# Nanobody substitutions against a ParE-like toxin

Our target was a ParE-like toxin domain-containing protein.

Target sequence: MTLSGNRIPLRIYIGATQILNRYRRGAVRPRRTYQHGYLSLRITHRWRLLSKDGGQHWEAMSHQRYNKELGV

Starting nanobody: EVQLVESGGGLVQPGGSLRLSCAASGFTPSSYNMGWFRQAPGQEREFVALITRILGLTDYSDSAKGRFTISRDNAKNTVYLQMNSLKPEDTGVYFCAATNGNYVSRPASDWDYWGQGTQVTVSS

Computed backbone of the complex, before any changes:
Amino acid sequence: MTLSGNRIPLRIYIGATQILNRYRRGAVRPRRTYQHGYLSLRITHRWRLLSKDGGQHWEAMSHQRYNKELGV
Amino acid sequence: EVQLVESGGGLVQPGGSLRLSCAASGFTPSSYNMGWFRQAPGQEREFVALITRILGLTDYSDSAKGRFTISRDNAKNTVYLQMNSLKPEDTGVYFCAATNGNYVSRPASDWDYWGQGTQVTVSS
Repeated sequence: MTLSGNRIPLRIYIGATQILNRYRRGAVRPRRTYQHGYLSLRITHRWRLLSKDGGQHWEAMSHQRYNKELGV
Repeated sequence: EVQLVESGGGLVQPGGSLRLSCAASGFTPSSYNMGWFRQAPGQEREFVALITRILGLTDYSDSAKGRFTISRDNAKNTVYLQMNSLKPEDTGVYFCAATNGNYVSRPASDWDYWGQGTQVTVSS
């Protein structure tokens, strides 16, 4: 399981790592996106984690980019 | 004066391994996000790996995942790139880079300090 991001505030990258640790332990369940079936996790209201491969690779991104990736 | 000096490059056969080193002076590597980039002739510098200044969290390019490992040794002021299962497309000049920014970033333009590079050649 890996994490990436581009121009992500360091505090958000750290928070993403903490959430992914909870996901790996089964302590949090990701949401499946409607149109594509991707997995998503919320970091904050402005920052999201998205996995297009069933949870092996996660990308941290702004909520604005996340909506663009999902076509909304 | 901040200086980054790469070493450990060389010629290697496909499937081989190399360990690159980046000796830092003029600052403590743990105070900076550190990264490795590579550049093939005629190409732009391409992100390979980074390690964050806080908690030592790592990020890798798609081509590096599962094969390369970035690490640091704060006692030696040195950052490493362990490269395994090398392929001809890994050929290029490998650069160490540093930034003290509060962002995790992949584009080379967001990095402040650069070494001069070390050549890695993977013969086909």

Every structure and binding outcome here came from a model's predictions, and none was measured at the bench.

## 1. p.Asn102Met

We begin in the nanobody's CDR3, where methionine replaced Asn102 (numbering runs sequentially along each chain). The starting design, our first baseline, had no reliable pose, so the asparagine's contacts were unknown. By the model, this candidate was less likely to bind. Its placement was uncertain too, leaving no contacts to explain why.

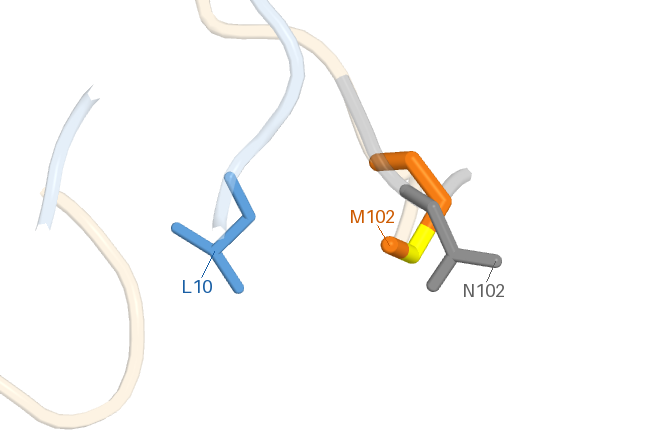
The p.Asn102Met substitution, with the old side chain in gray, the new one in orange and target Leu10 in blue. Dashes in these pictures mark polar contacts in a single prediction; the text counts only contacts that most of the models share.

## 2. p.Asp110Trp

Further along CDR3, Asp110, with no known partner, became a bulky tryptophan. The predicted chance of binding fell. No pose could be trusted, so we can only suspect that the negative charge mattered.

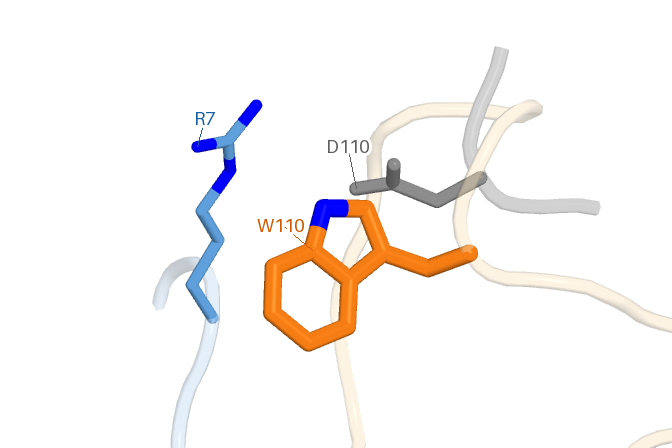
The p.Asp110Trp substitution beside target Arg7.

## 3. p.Leu55Asn

In CDR2, polar asparagine replaced Leu55, whose contacts were also unknown. The model found binding about as likely as before, and the baseline stayed. The complex remained unresolved, which told us little about this position.

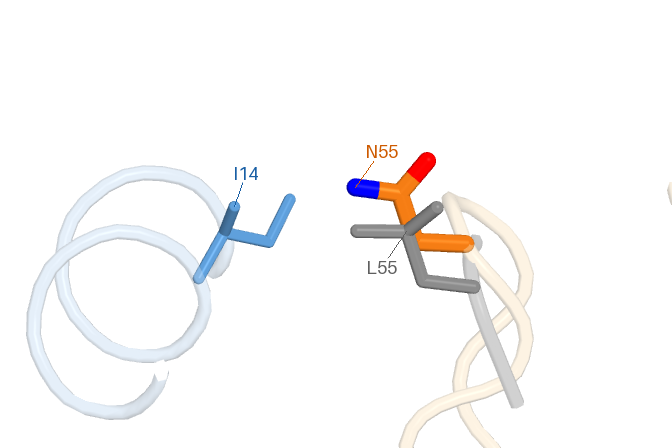
The p.Leu55Asn substitution near target Ile14.

## 4. p.Leu57Ala

This candidate trimmed CDR2's Leu57, which had no assignable contacts, to alanine. It came out less likely to bind in the prediction. Lost hydrophobic surface was a plausible cause, though there was no dependable pose to confirm it.

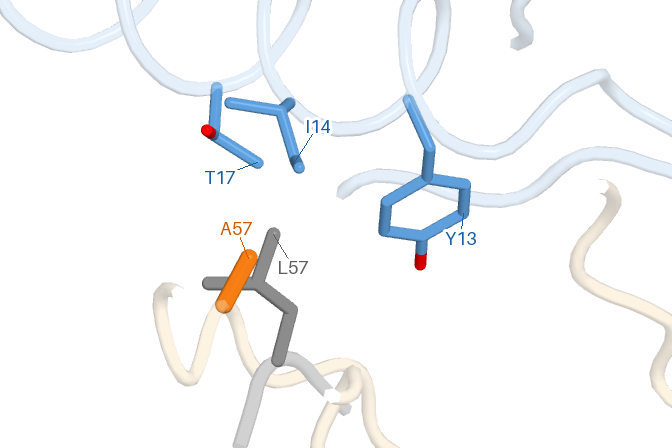
The p.Leu57Ala substitution with target Tyr13, Ile14 and Thr17.

## 5. p.Leu57Trp

The same leucine, its partners still unknown, was next enlarged to tryptophan. The model rated binding less likely than for the baseline. The pose stayed uncertain, but with smaller and larger residues both losing ground, leucine's size may have suited the site.

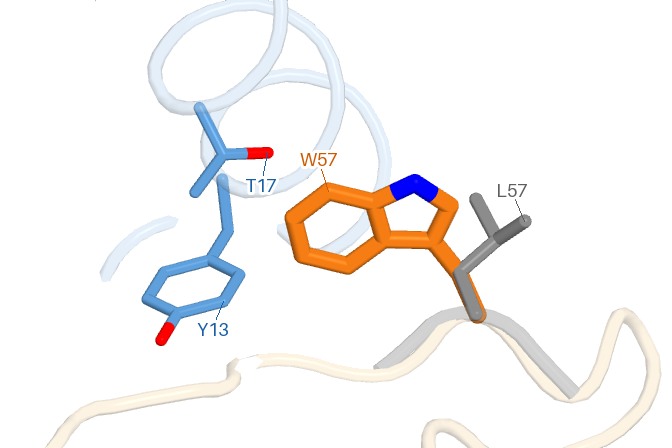
The p.Leu57Trp substitution with target Tyr13 and Thr17, the old binder laid onto the new pose.

## 6. p.Ile54Leu

Changing CDR2's Ile54, another residue without established contacts, to leucine moved a branch in the side chain. Binding became less likely, by the model. Shape may have counted, since hydrophobicity hardly changed, but no reliable contacts showed how.

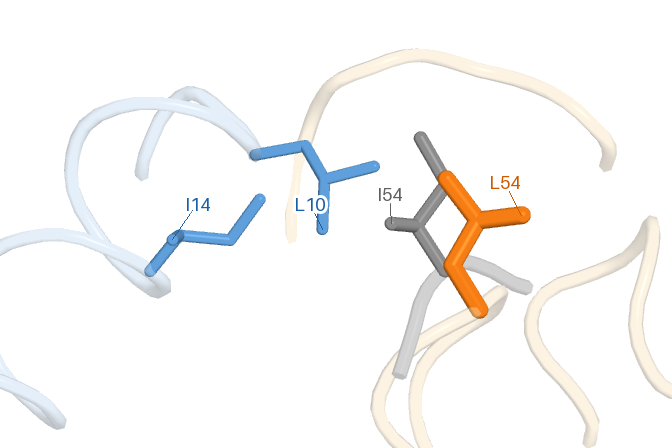
The p.Ile54Leu substitution with target Leu10 and Ile14.

## 7. p.Arg106Ile

Back in CDR3, Arg106, with no defined partner, gave way to hydrophobic isoleucine. The model judged this candidate less likely to bind. It could not place the nanobody with confidence, and the cause stayed open.

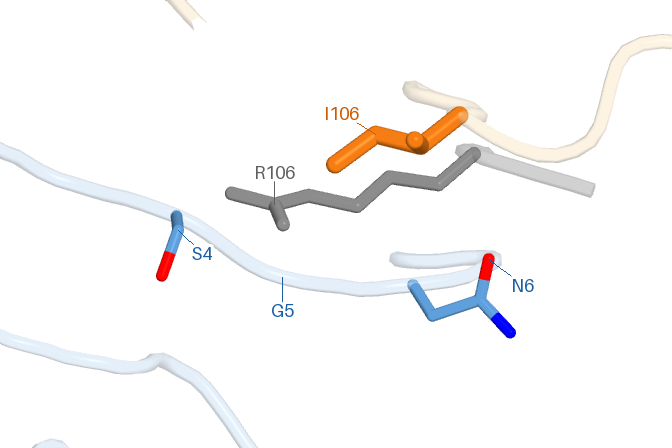
The p.Arg106Ile substitution near target Ser4, Gly5 and Asn6.

## 8. p.Asp110Leu

Here leucine replaced CDR3's Asp110, whose contacts remained undetermined. Predicted binding was less likely than with the baseline. Again no clear pose emerged, but leucine and tryptophan both removed a carboxylate, suggesting that the acid was useful.

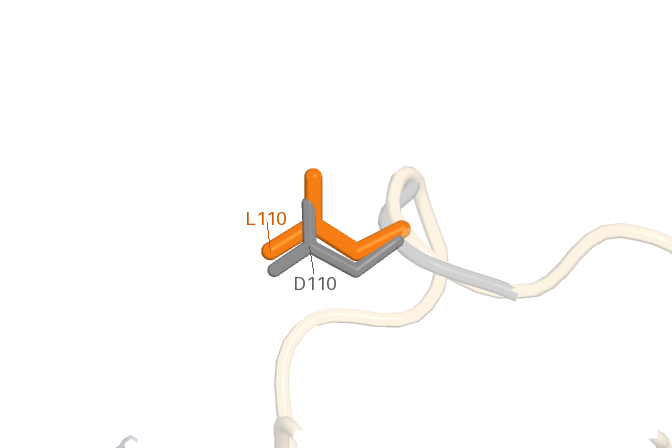
The p.Asp110Leu substitution, the old binder laid onto the new pose, with no target residue close enough to draw.

## 9. p.Arg53Lys

In CDR2, Arg53, which had no established contacts, became lysine, keeping the positive charge. The model found this candidate far more likely to bind, and it became the baseline.

Now we had a well-defined complex, with Lys53 resting against target Leu10. Lysine's slim hydrocarbon stem may have fitted beside that leucine where arginine's broad guanidinium group could not.

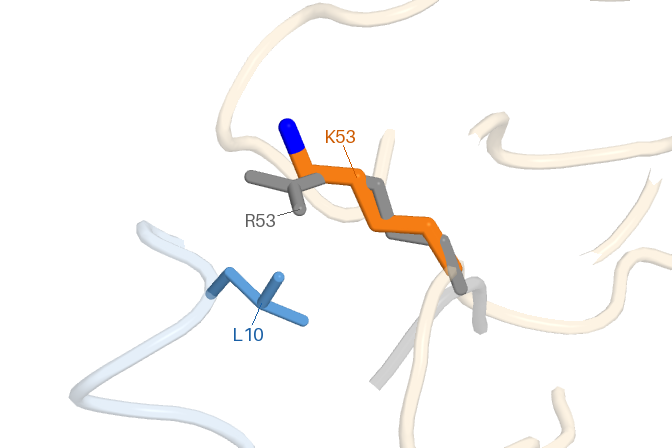
The p.Arg53Lys substitution beside target Leu10.

## 10. p.Pro107His

With Lys53 carried forward, histidine replaced CDR3's Pro107, which had only grazed target Asn6 and Arg7. The modelled likelihood of binding dropped sharply. The pose became unreliable, perhaps because proline's ring had been holding the loop in shape.

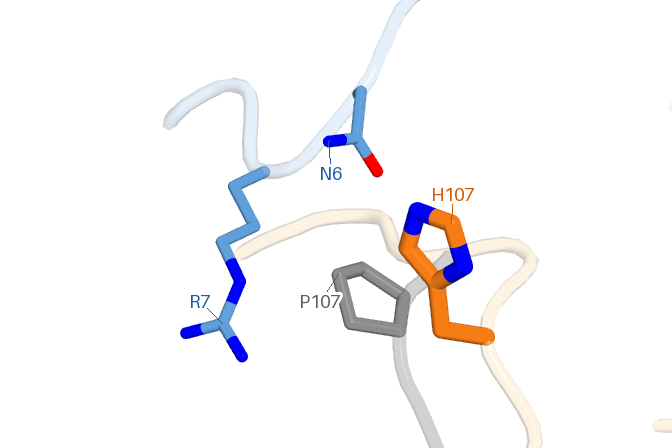
The p.Pro107His substitution with target Asn6 and Arg7.

## 11. p.Val104Asp

Next, CDR3's Val104 became aspartate. The valine had lain against target Tyr13, its backbone hydrogen-bonded to the backbone of target Arg7 and Ile8. This candidate was far less likely to bind, according to the model. No convincing pose remained. Burying a charge against the aromatic ring was probably costly and may have disrupted the backbone pairing as well.

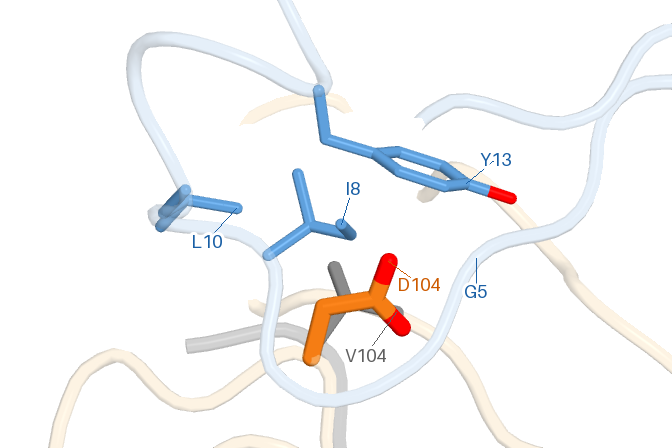
The p.Val104Asp variant laid onto the earlier pose, with target Gly5, Ile8, Leu10 and Tyr13.

## 12. p.Ser105Ile

Its neighbour Ser105, in faint contact with target Asn6 and Arg7, was changed to isoleucine. By the model, binding became much less likely. The nanobody lost its defined placement, possibly because the loop had no room for a branched side chain.

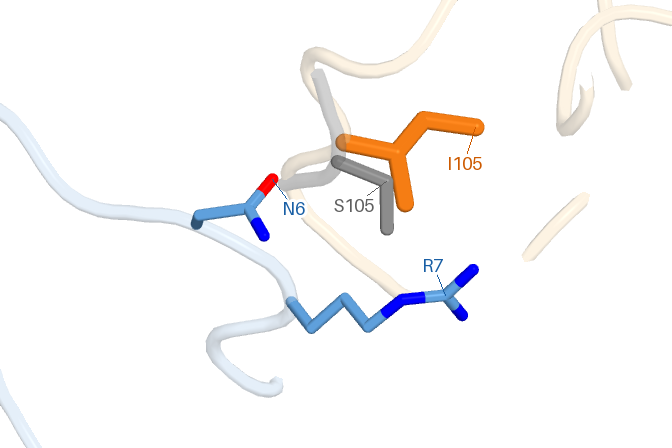
The p.Ser105Ile substitution with target Asn6 and Arg7.

## 13. p.Asp59Tyr

Tyrosine took the place of CDR2's Asp59, which had sat against target Ser4. The prediction made this a far less likely binder. Its contacts could not be assigned, but a large ring may have crowded that stretch of the target.

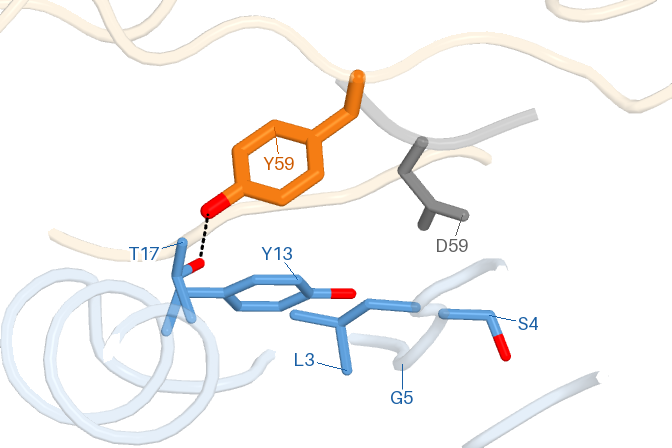
The p.Asp59Tyr substitution among target Leu3, Ser4, Gly5, Tyr13 and Thr17.

## 14. p.Pro107Glu

We return to the nanobody's Pro107, at the fringe of target Asn6 and Arg7, now replaced by glutamate. The model considered binding less likely, and the baseline held.

Glu107 formed a hydrogen bond to Asn6 and leaned on Arg7, but the nanobody's Tyr103 lost its packing against target Arg7, Ile8 and Pro9. As with histidine, removing proline may have altered the loop, at a cost greater than the local gain.

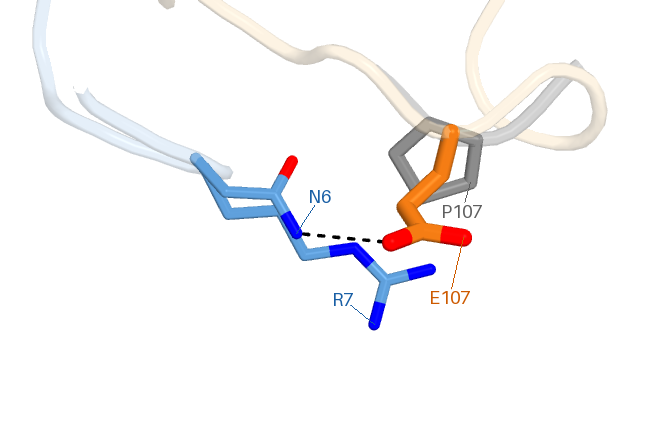
The p.Pro107Glu substitution with target Asn6 and Arg7.

## 15. p.Arg106Tyr

This candidate put tyrosine at CDR3's Arg106, which had pressed against target Asn6 and hydrogen-bonded to it through its own backbone. The computed chance of binding fell steeply. No dependable pose survived. Since isoleucine had also lost ground, arginine's flexibility or charge may have supported this part of the loop.

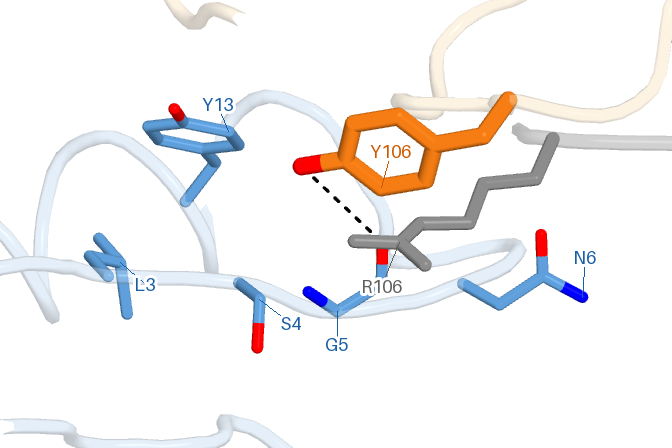
The p.Arg106Tyr substitution among target Leu3, Ser4, Gly5, Asn6 and Tyr13.

## 16. p.Gly101Asn

Gly101 in CDR3 had no consistent contact with the target, and here it became asparagine. This candidate was more likely to bind, by the model, so Asn101 joined Lys53 in the baseline. The asparagine found no steady partner either, so contacts did not explain the gain. It may have restrained a loop that glycine left flexible.

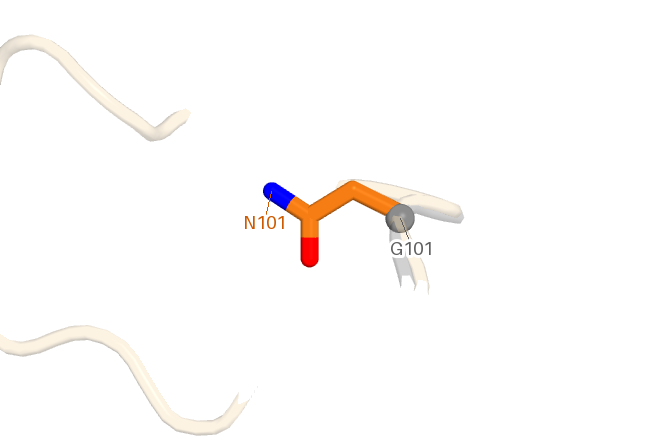
The p.Gly101Asn substitution, with no target residue close enough to draw.

## 17. p.Thr52His

In CDR2, histidine replaced Thr52, which had nestled against target Leu10. The model rated binding far less likely than for the new baseline. The pose became uncertain, and I would infer that the ring was too large for the space beside Leu10.

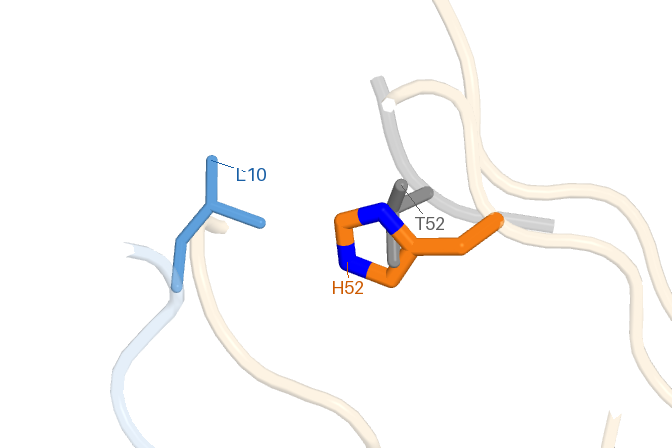
The p.Thr52His substitution beside target Leu10.

## 18. p.Pro29Phe

Over in CDR1, Pro29, which made no lasting target contact, became phenylalanine. The predicted likelihood of binding rose, and this candidate became the baseline. Phe29 had no steady target contact either, but the nanobody's Ile54 gained packing against target Ile14. A change in CDR1 may have nudged CDR2 into a closer fit.

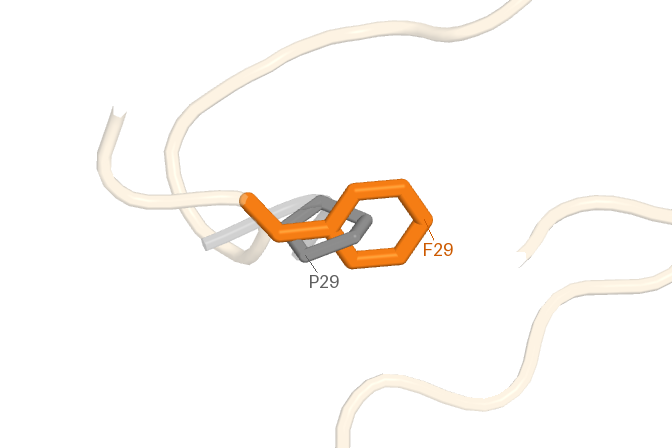
The p.Pro29Phe substitution, with no target residue near enough to show.

## 19. p.Ser105Asp

Aspartate was tried in place of CDR3's Ser105, which had just brushed target Asn6 and Arg7. Binding was much less likely in the model's view, and the baseline stood. The candidate had no trustworthy pose. With both a hydrophobic and an acidic replacement faring badly, serine's small size or its hydroxyl probably mattered.

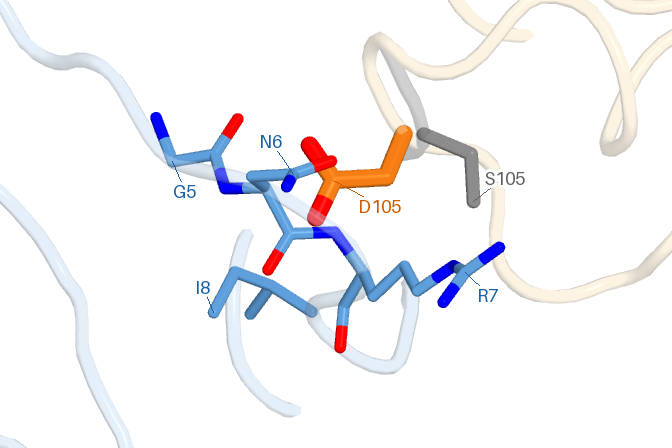
The p.Ser105Asp variant laid onto the earlier pose, with target Gly5, Asn6, Arg7 and Ile8.

## What the predictions favored

The best design overall was candidate 18, carrying p.Pro29Phe, p.Arg53Lys and p.Gly101Asn. By the model, it was far more likely to bind than the start, and its interface was confidently placed.

Final nanobody: EVQLVESGGGLVQPGGSLRLSCAASGFTFSSYNMGWFRQAPGQEREFVALITKILGLTDYSDSAKGRFTISRDNAKNTVYLQMNSLKPEDTGVYFCAATNNNYVSRPASDWDYWGQGTQVTVSS

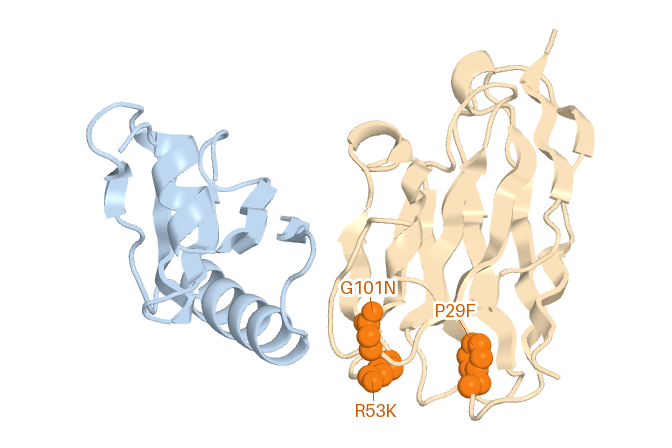
The final complex, with the target in pale blue, the nanobody in pale orange and the side chains that differ from the start as orange spheres.

So what did this target want? In the predicted complex, CDR2 covered a largely hydrophobic helical face. The nanobody's Thr52, Lys53 and Ile54 gathered around target Leu10, while Ile54, Leu55 and Leu57 met target Ile14. Leu57 also reached target Tyr13 and Thr17, and the backbone of the nanobody's Thr58 hydrogen-bonded to that tyrosine. The predictions favored a compact residue at 52, lysine over arginine at 53, isoleucine at 54 and a medium-sized hydrophobic residue at 57, although the last two preferences came from candidates without reliable poses.

CDR3 ran along the adjoining target loop. Its Asn102 paired backbone to backbone with target Leu10, as Val104 did with target Arg7 and Ile8. The nanobody's Tyr103 lay across target Arg7 to Pro9, and Arg106 engaged target Asn6. Two nanobody acids completed the interface: Asp110 formed a salt bridge with target Arg7, and CDR2's Asp59 touched target Ser4 and hydrogen-bonded to the backbone of Gly5.

The predictions favored keeping both acids, a small hydrophobic residue at 104, serine at 105, arginine at 106 and proline at 107, with Phe29 and Asn101 apparently helping indirectly. They argued against a negative charge at 104, rings at 52, 59 or 106, and treating lightly contacting residues such as Ser105 and Pro107 as free to change.